# Designing a nanobody against a peptidoglycan binding domain

The target is a peptidoglycan binding domain-containing protein from Sphingomonadales.

Target sequence: MGPGIATGFLQRSLNALNRNGRDFTEIAVDRQIGGKTLAALQTFLQRRRPDGETILLKAVEALQGARYIKLAEQRPANEAFLYGWLAHRIS

Starting nanobody, numbered sequentially along the chain: QVQLQESGGGLVQAGGSLRLSCVASGRSVSDYNNVWFRQAPGKERKFVAAILIGLTFYAESVKGRFTISRDNAKNTVHLQMNSLKPEDTAVYYCHSQPYDYDNHYWGKGTQVTVSS

Here is the predicted structure of the unmutated complex.
Amino acid sequence: MGPGIATGFLQRSLNALNRNGRDFTEIAVDRQIGGKTLAALQTFLQRRRPDGETILLKAVEALQGARYIKLAEQRPANEAFLYGWLAHRIS
Amino acid sequence: QVQLQESGGGLVQAGGSLRLSCVASGRSVSDYNNVWFRQAPGKERKFVAAILIGLTFYAESVKGRFTISRDNAKNTVHLQMNSLKPEDTAVYYCHSQPYDYDNHYWGKGTQVTVSS
């Protein structure tokens, strides 16, 4: 998985959990880690204590799981990877 | 109060490897988002690699060559840099953002110079 995909998941998760812009100004999903994404992350974690880190991590992992399901649907060779990832990652 | 100290920089030929360390004093590195930035002369600081909420992220230019890691027992964040290129030449800065405070912490930087 390319580094921009994981960054996009973080940005999408932050925006989705942002209570319609209540916690921070929504950020561009540009798949690059920069000052705006880091500031949004810090603001989110501060405003959503103590559970925010856990909830944000769960959101990012859900997007990753959805991506692996899509890849398995497209190519049977990816199905073994999906099973292994699910068995050890999502709690 | 948190202080960050980088080490492990130096001069290396292209294709070589270096391992940078950022030792934190005060609070545990596991309570922080940890980021490596770099700054070439006359350029702005640029993102290199991060551990954010326990997940690793990399700039496209370093993926597959650099690995960020954290050693909680030694309160240290590492950047393993392999297959170094002259364009990796920069001062590398360790940066920490606590989860529960507005504070940001920066190290003083360590020079990495990659000769062709």

All structures and outcomes described here were predicted by computer, and none has been tested in the laboratory.

1. L52I gave a far poorer predicted binder than the starting design, which remained the template, the design on which each new variant was built and against which it was judged. Leu52, in CDR2 of the nanobody, had rested against Leu38 and Leu41 on a target helix. With isoleucine there, the model could not place the binder reliably. The two side chains are equal in size and similarly hydrophobic, but isoleucine branches next to the backbone, so the site probably depended on the shape of leucine.

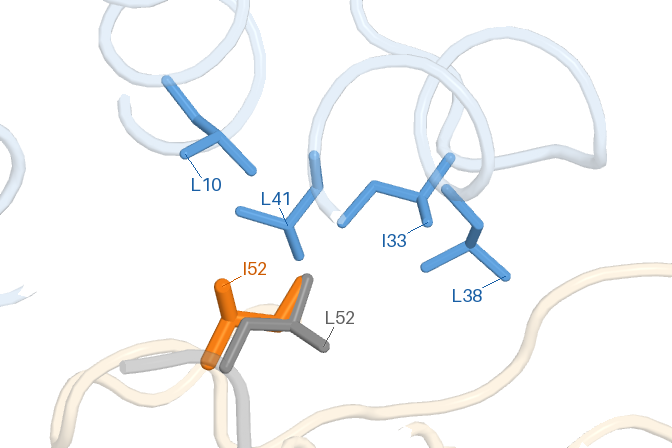
The L52I edit with target Leu10, Ile33, Leu38 and Leu41, showing the old side chain in gray, the new one in orange and the target's residues in blue. These views use one predicted model apiece and draw its polar contacts as dashes; the text follows the consensus of the predictions, so the two can differ.

2. I53K/P98L was predicted to destabilize the complex severely and was discarded. The binder's Ile53, also in CDR2, had nestled among target Leu45, Glu53, Leu56 and Leu57, whereas Pro98 in CDR3 only grazed target Gln42. The variant had no dependable binding geometry. Burying a lysine among leucines would be costly even with a glutamate nearby, although the loss of proline could also have altered the CDR3 loop.

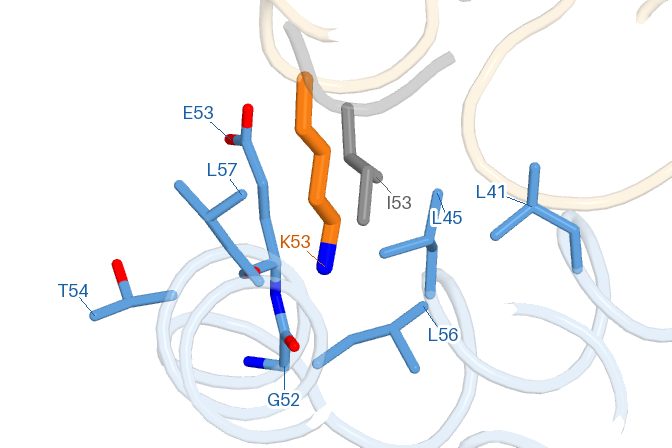
The I53K edit, overlaid on the template's pose, with target Leu41, Leu45, Gly52, Glu53, Thr54, Leu56 and Leu57.

3. I53A/P98T was likewise far inferior by the score, and the template was kept. The same two binder positions were changed, and again no credible complex emerged. Alanine brings no charge, but it is too short to fill the space that isoleucine occupied among the target's leucines. A cavity there was a plausible cause, though the effect of Thr98 could not be separated from it.

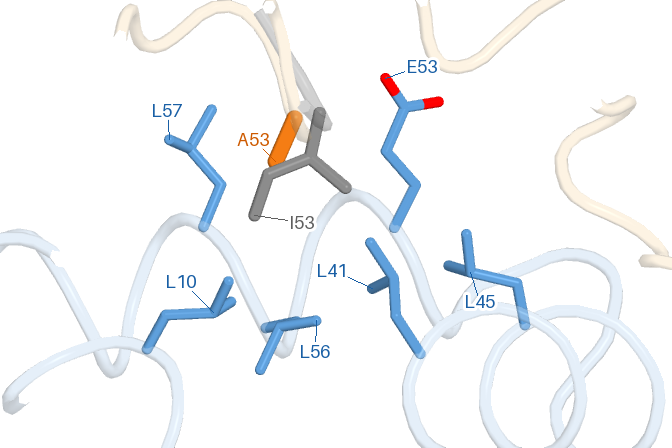
The I53A edit, overlaid on the template's pose, with target Leu10, Leu41, Leu45, Glu53, Leu56 and Leu57.

4. Q97L/H104N was expected to enhance affinity and became the new template. In the binder's CDR3, Gln97 had lain against target Gln42, and Leu97 kept that contact while also reaching target Leu38. His104 had touched Gln42 and formed a hydrogen bond with it, whereas Asn104 made no lasting contact. Leucine probably extended the hydrophobic cover that binder Val35, Phe37 and Leu52 already gave Leu38. Because the edits came together, the gain could be assigned only to the pair.

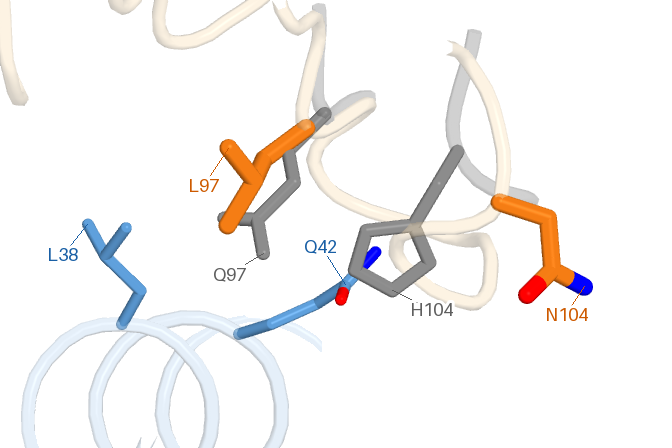
The Q97L and H104N edits with target Leu38 and Gln42.

5. With I53Y/Y101N, the modelled interaction became much weaker, and neither edit was retained. In the template, binder Ile53 lay against target Glu53, Leu56 and Leu57, and the backbone of Tyr101 in CDR3 was hydrogen bonded to target Gln42. The variant could not be positioned with any certainty. Asparagine could in principle make the same backbone bond, so suspicion fell mainly on Tyr53, whose large ring and hydroxyl group may not have fitted a site suited to isoleucine.

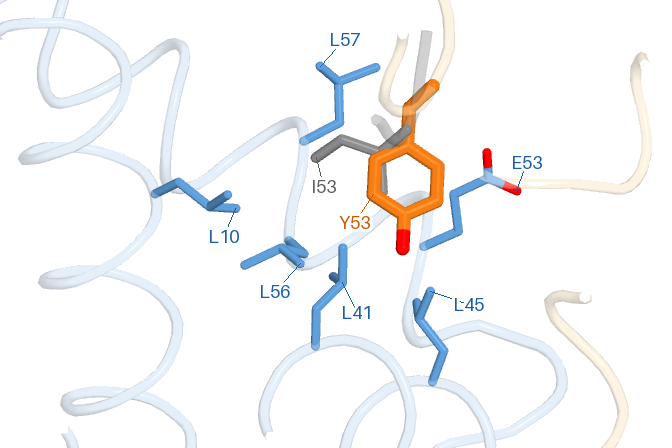
The I53Y edit, overlaid on the template's pose, with target Leu10, Leu41, Leu45, Glu53, Leu56 and Leu57.

6. I53H/D100N was expected to reduce affinity sharply and was set aside. The model found no reliable arrangement once binder Ile53 had given way to a polar ring and Asp100, a CDR3 residue in slight contact with target Arg49, had lost its charge. Either edit could have mattered. However, lysine, alanine, tyrosine and histidine at position 53 had now all accompanied large predicted losses, suggesting a need for a medium-sized aliphatic side chain, although none was tested alone.

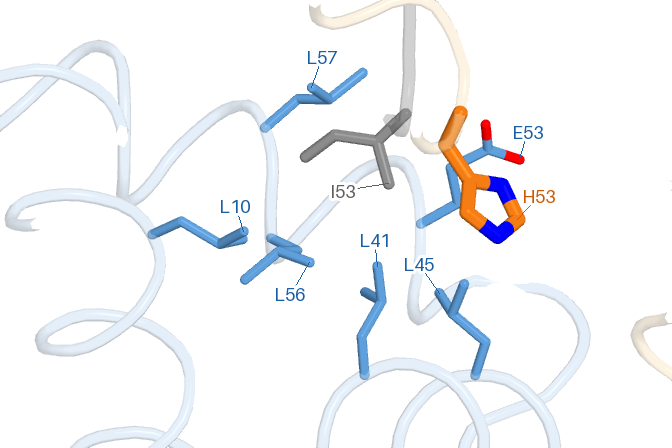
The I53H edit with target Leu10, Leu41, Leu45, Glu53, Leu56 and Leu57.

7. L52F was strongly inferior by the score, so the template stood. Binder Leu52 had fitted against target Leu38 and Leu41, and the phenylalanine variant had no well-defined position on the target. Its rigid ring was probably too bulky for the space. Together with variant 1, this showed that hydrophobicity alone was not enough at position 52 in the model.

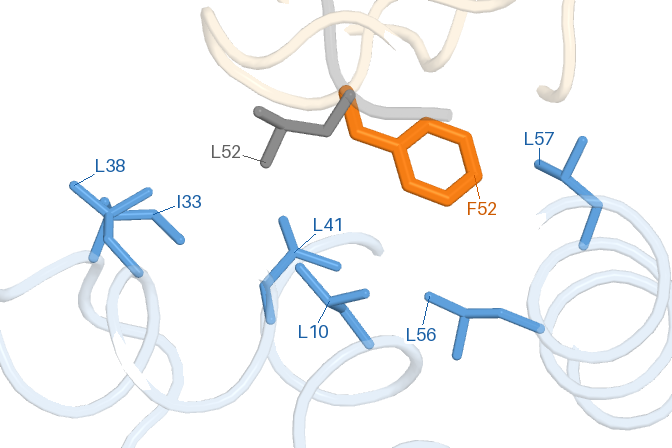
The L52F edit with target Leu10, Ile33, Leu38, Leu41, Leu56 and Leu57.

8. S28T left predicted affinity essentially unchanged and was not adopted. Neither serine nor threonine at this CDR1 position of the binder made a persistent contact with the target, so the extra methyl group presumably had nothing to act on.

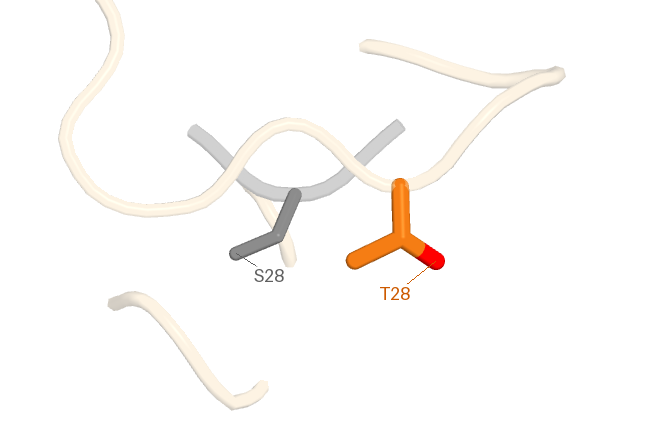
The S28T edit, with no target residue close enough to be drawn.

9. P98A scored about the same as the template, which was retained. The backbone of binder Pro98 had by now formed a hydrogen bond with target Gln42, while Ala98 had no consistent contact. Neither that bond nor the proline ring appeared essential. This made position 53 the likelier source of trouble in variants 2 and 3, although those carried different residues at 98 and used an earlier template.

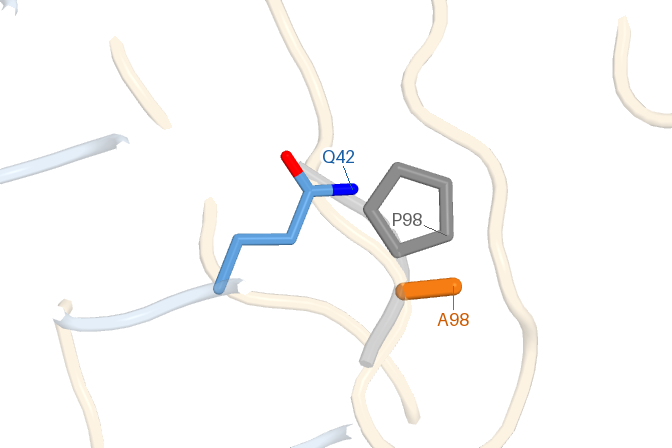
The P98A edit with target Gln42.

10. L97M/N103V made no appreciable difference to the modelled interaction and was not carried forward. Binder Met97 lay against target Leu38 and Gln42 as leucine had, consistent with a flexible hydrophobic side chain serving the same purpose. Further along CDR3, the backbone hydrogen bond from Asn103 to Gln42 gave way to a faint contact from Val103. That bond seemed dispensable, unless the two edits had offsetting effects.

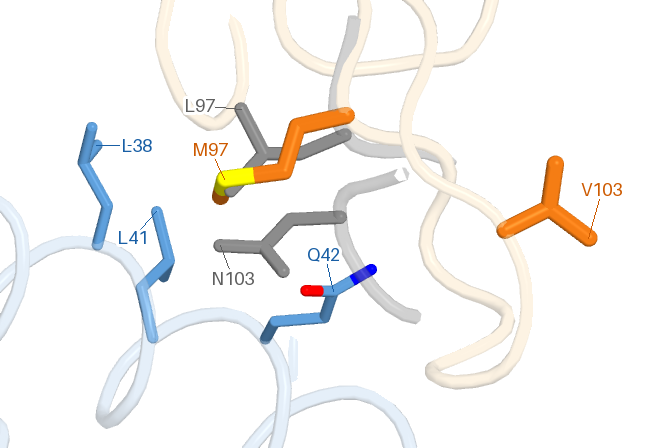
The L97M and N103V edits with target Leu38, Leu41 and Gln42.

11. Y99K was predicted to stabilize the complex and was taken as the template. Tyr99, in the binder's CDR3, had leaned on target Leu45 and Glu53 and was hydrogen bonded to the glutamate. Lys99 stayed against Glu53 and formed a salt bridge with it, though without the Leu45 contact in this model. As a single edit it could be credited with the gain, most likely because a positive charge complemented the carboxylate better than a neutral hydroxyl did.

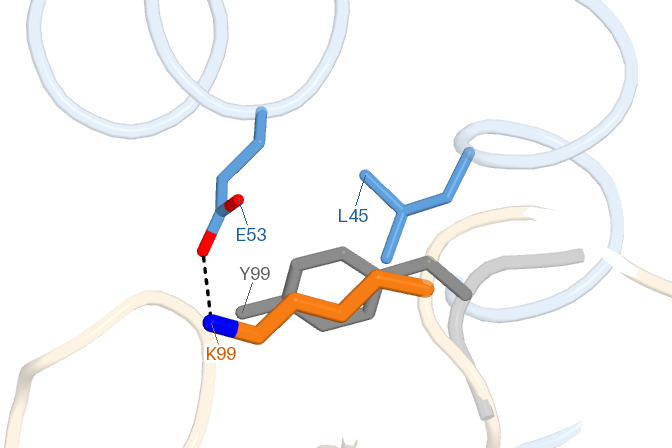
The Y99K edit with target Leu45 and Glu53.

12. Y32F/Y101T was a better predicted binder and replaced the template. Binder position 32, in CDR1, had no sustained contact with the target as either tyrosine or phenylalanine. Tyr101 had been only brushing target Gln42 and Gln46, whereas Thr101 made a backbone hydrogen bond to Gln42. Elsewhere, binder Asp100 settled against target Arg49, and a hydrogen bond that Asn104 had made to Gln42 in the preceding template disappeared. The smaller threonine may have let CDR3 sit more favorably, but an indirect contribution from Phe32 could not be excluded.

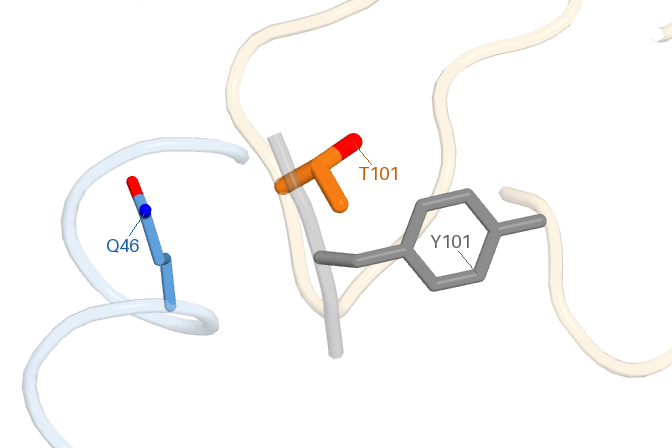
The Y101T edit with target Gln46.

13. D102P was neither superior nor inferior by the score, and the template stayed. Aspartate and proline at this position of the binder's CDR3 both made only glancing contact with target Gln42 and Gln46. The loop apparently needed no negative charge here and could accept a more constrained backbone.

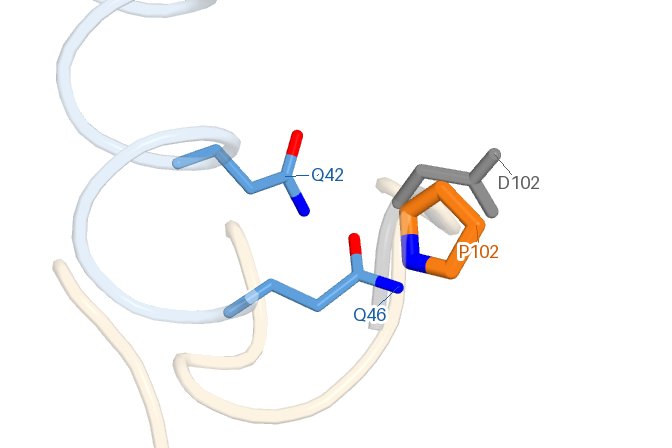
The D102P edit with target Gln42 and Gln46.

14. S28T, made on the newer template, again had no clear effect on predicted affinity and was left out. Binder residue 28 remained out of regular contact with the target. A hydrogen bond appeared between the backbones of binder Lys99 and target Gln46, but it brought no evident benefit and may have reflected a small variation in the modelled loop.

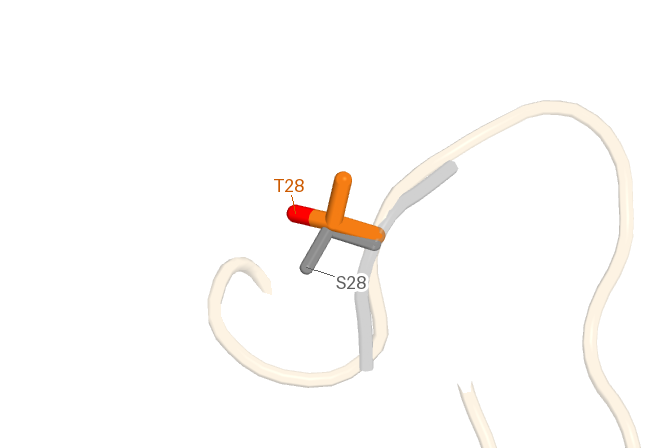
The S28T edit, with no target residue near enough to appear.

15. N33L/L97V weakened the modelled interaction drastically and was rejected. Binder Asn33, in CDR1, had lightly touched target Leu41 and Leu45, and Leu97 had covered target Leu38 and Gln42. No trustworthy complex was obtained for the variant. Valine is shorter than the glutamine, leucine and methionine previously accommodated at 97, and it branches near the backbone, so it may have fitted poorly. Alternatively, Leu33 may have crowded the interface or disturbed CDR1.

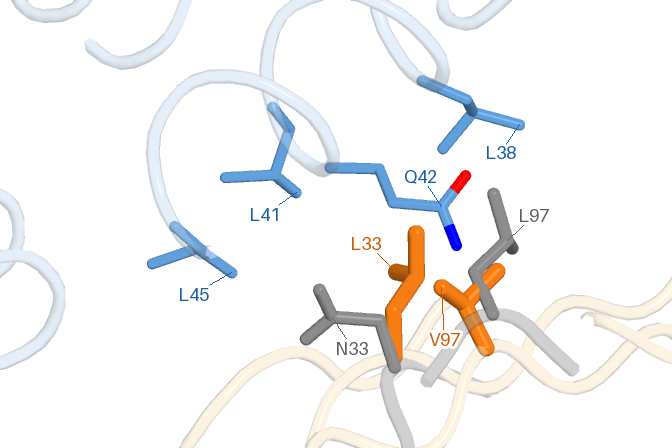
The L97V and N33L edits, overlaid on the template's pose, with target Leu38, Leu41, Gln42 and Leu45.

16. L55H/D102P was a poorer predicted binder, and the template was unchanged. Leu55, in the binder's CDR2, had contacted target Leu57 and Val60, but His55 retained only Leu57. Binder Pro102 rested against target Gln46, which the aspartate had merely skimmed. Since D102P alone had been neutral on this template, L55H was the probable cause, with a polar ring covering the hydrophobic surface less well than leucine.

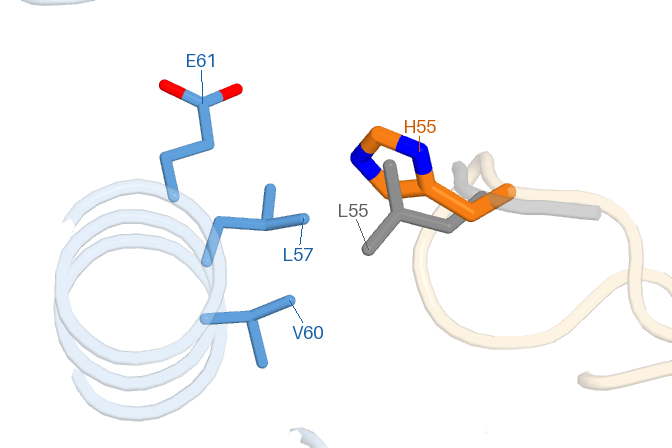
The L55H edit with target Leu57, Val60 and Glu61.

The best design overall was variant 12, which carried Y32F/Q97L/Y99K/Y101T/H104N relative to the start. It was a far better predicted binder than the starting nanobody, although confidence in its modelled interface was only moderate.

Final sequence: QVQLQESGGGLVQAGGSLRLSCVASGRSVSDFNNVWFRQAPGKERKFVAAILIGLTFYAESVKGRFTISRDNAKNTVHLQMNSLKPEDTAVYYCHSLPKDTDNNYWGKGTQVTVSS

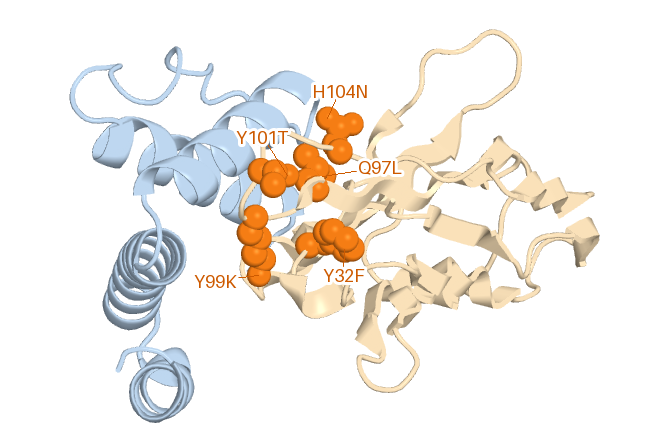
The whole final complex, with the target in pale blue, the binder in pale orange and the side chains that differ from the start as orange spheres.

For this target, the predictions favored a closely fitted hydrophobic CDR2 laid against the helices. Binder Leu52 covered target Leu38 and Leu41, binder Ile53 sat among target Leu45, Glu53, Leu56 and Leu57, and binder Leu55 met target Leu57 and Val60. Around them, binder Phe57 contacted target Ala6, Thr7 and Leu10, binder Val35 and Phe37 met target Leu38, binder Phe47 met target Ile33, and binder Lys63 lay against target Pro3. These surrounding positions were never varied, so their preferences remained unknown.

In CDR3, the predictions favored leucine or methionine at 97, beside target Leu38 and Gln42, and lysine at 99, which paired with target Glu53 and also reached Leu45 in the final model. Threonine at 101, introduced along with Phe32, joined binder Pro98 and Asn103 in making backbone hydrogen bonds to target Gln42, while binder Asp100 lay against target Arg49. Binder positions 28, 98, 102 and 103 tolerated some substitution without gain. The predictions argued against isoleucine or phenylalanine at 52 and, from paired edits, against small, charged or aromatic residues at 53, histidine at 55, and the combination of Leu33 with Val97.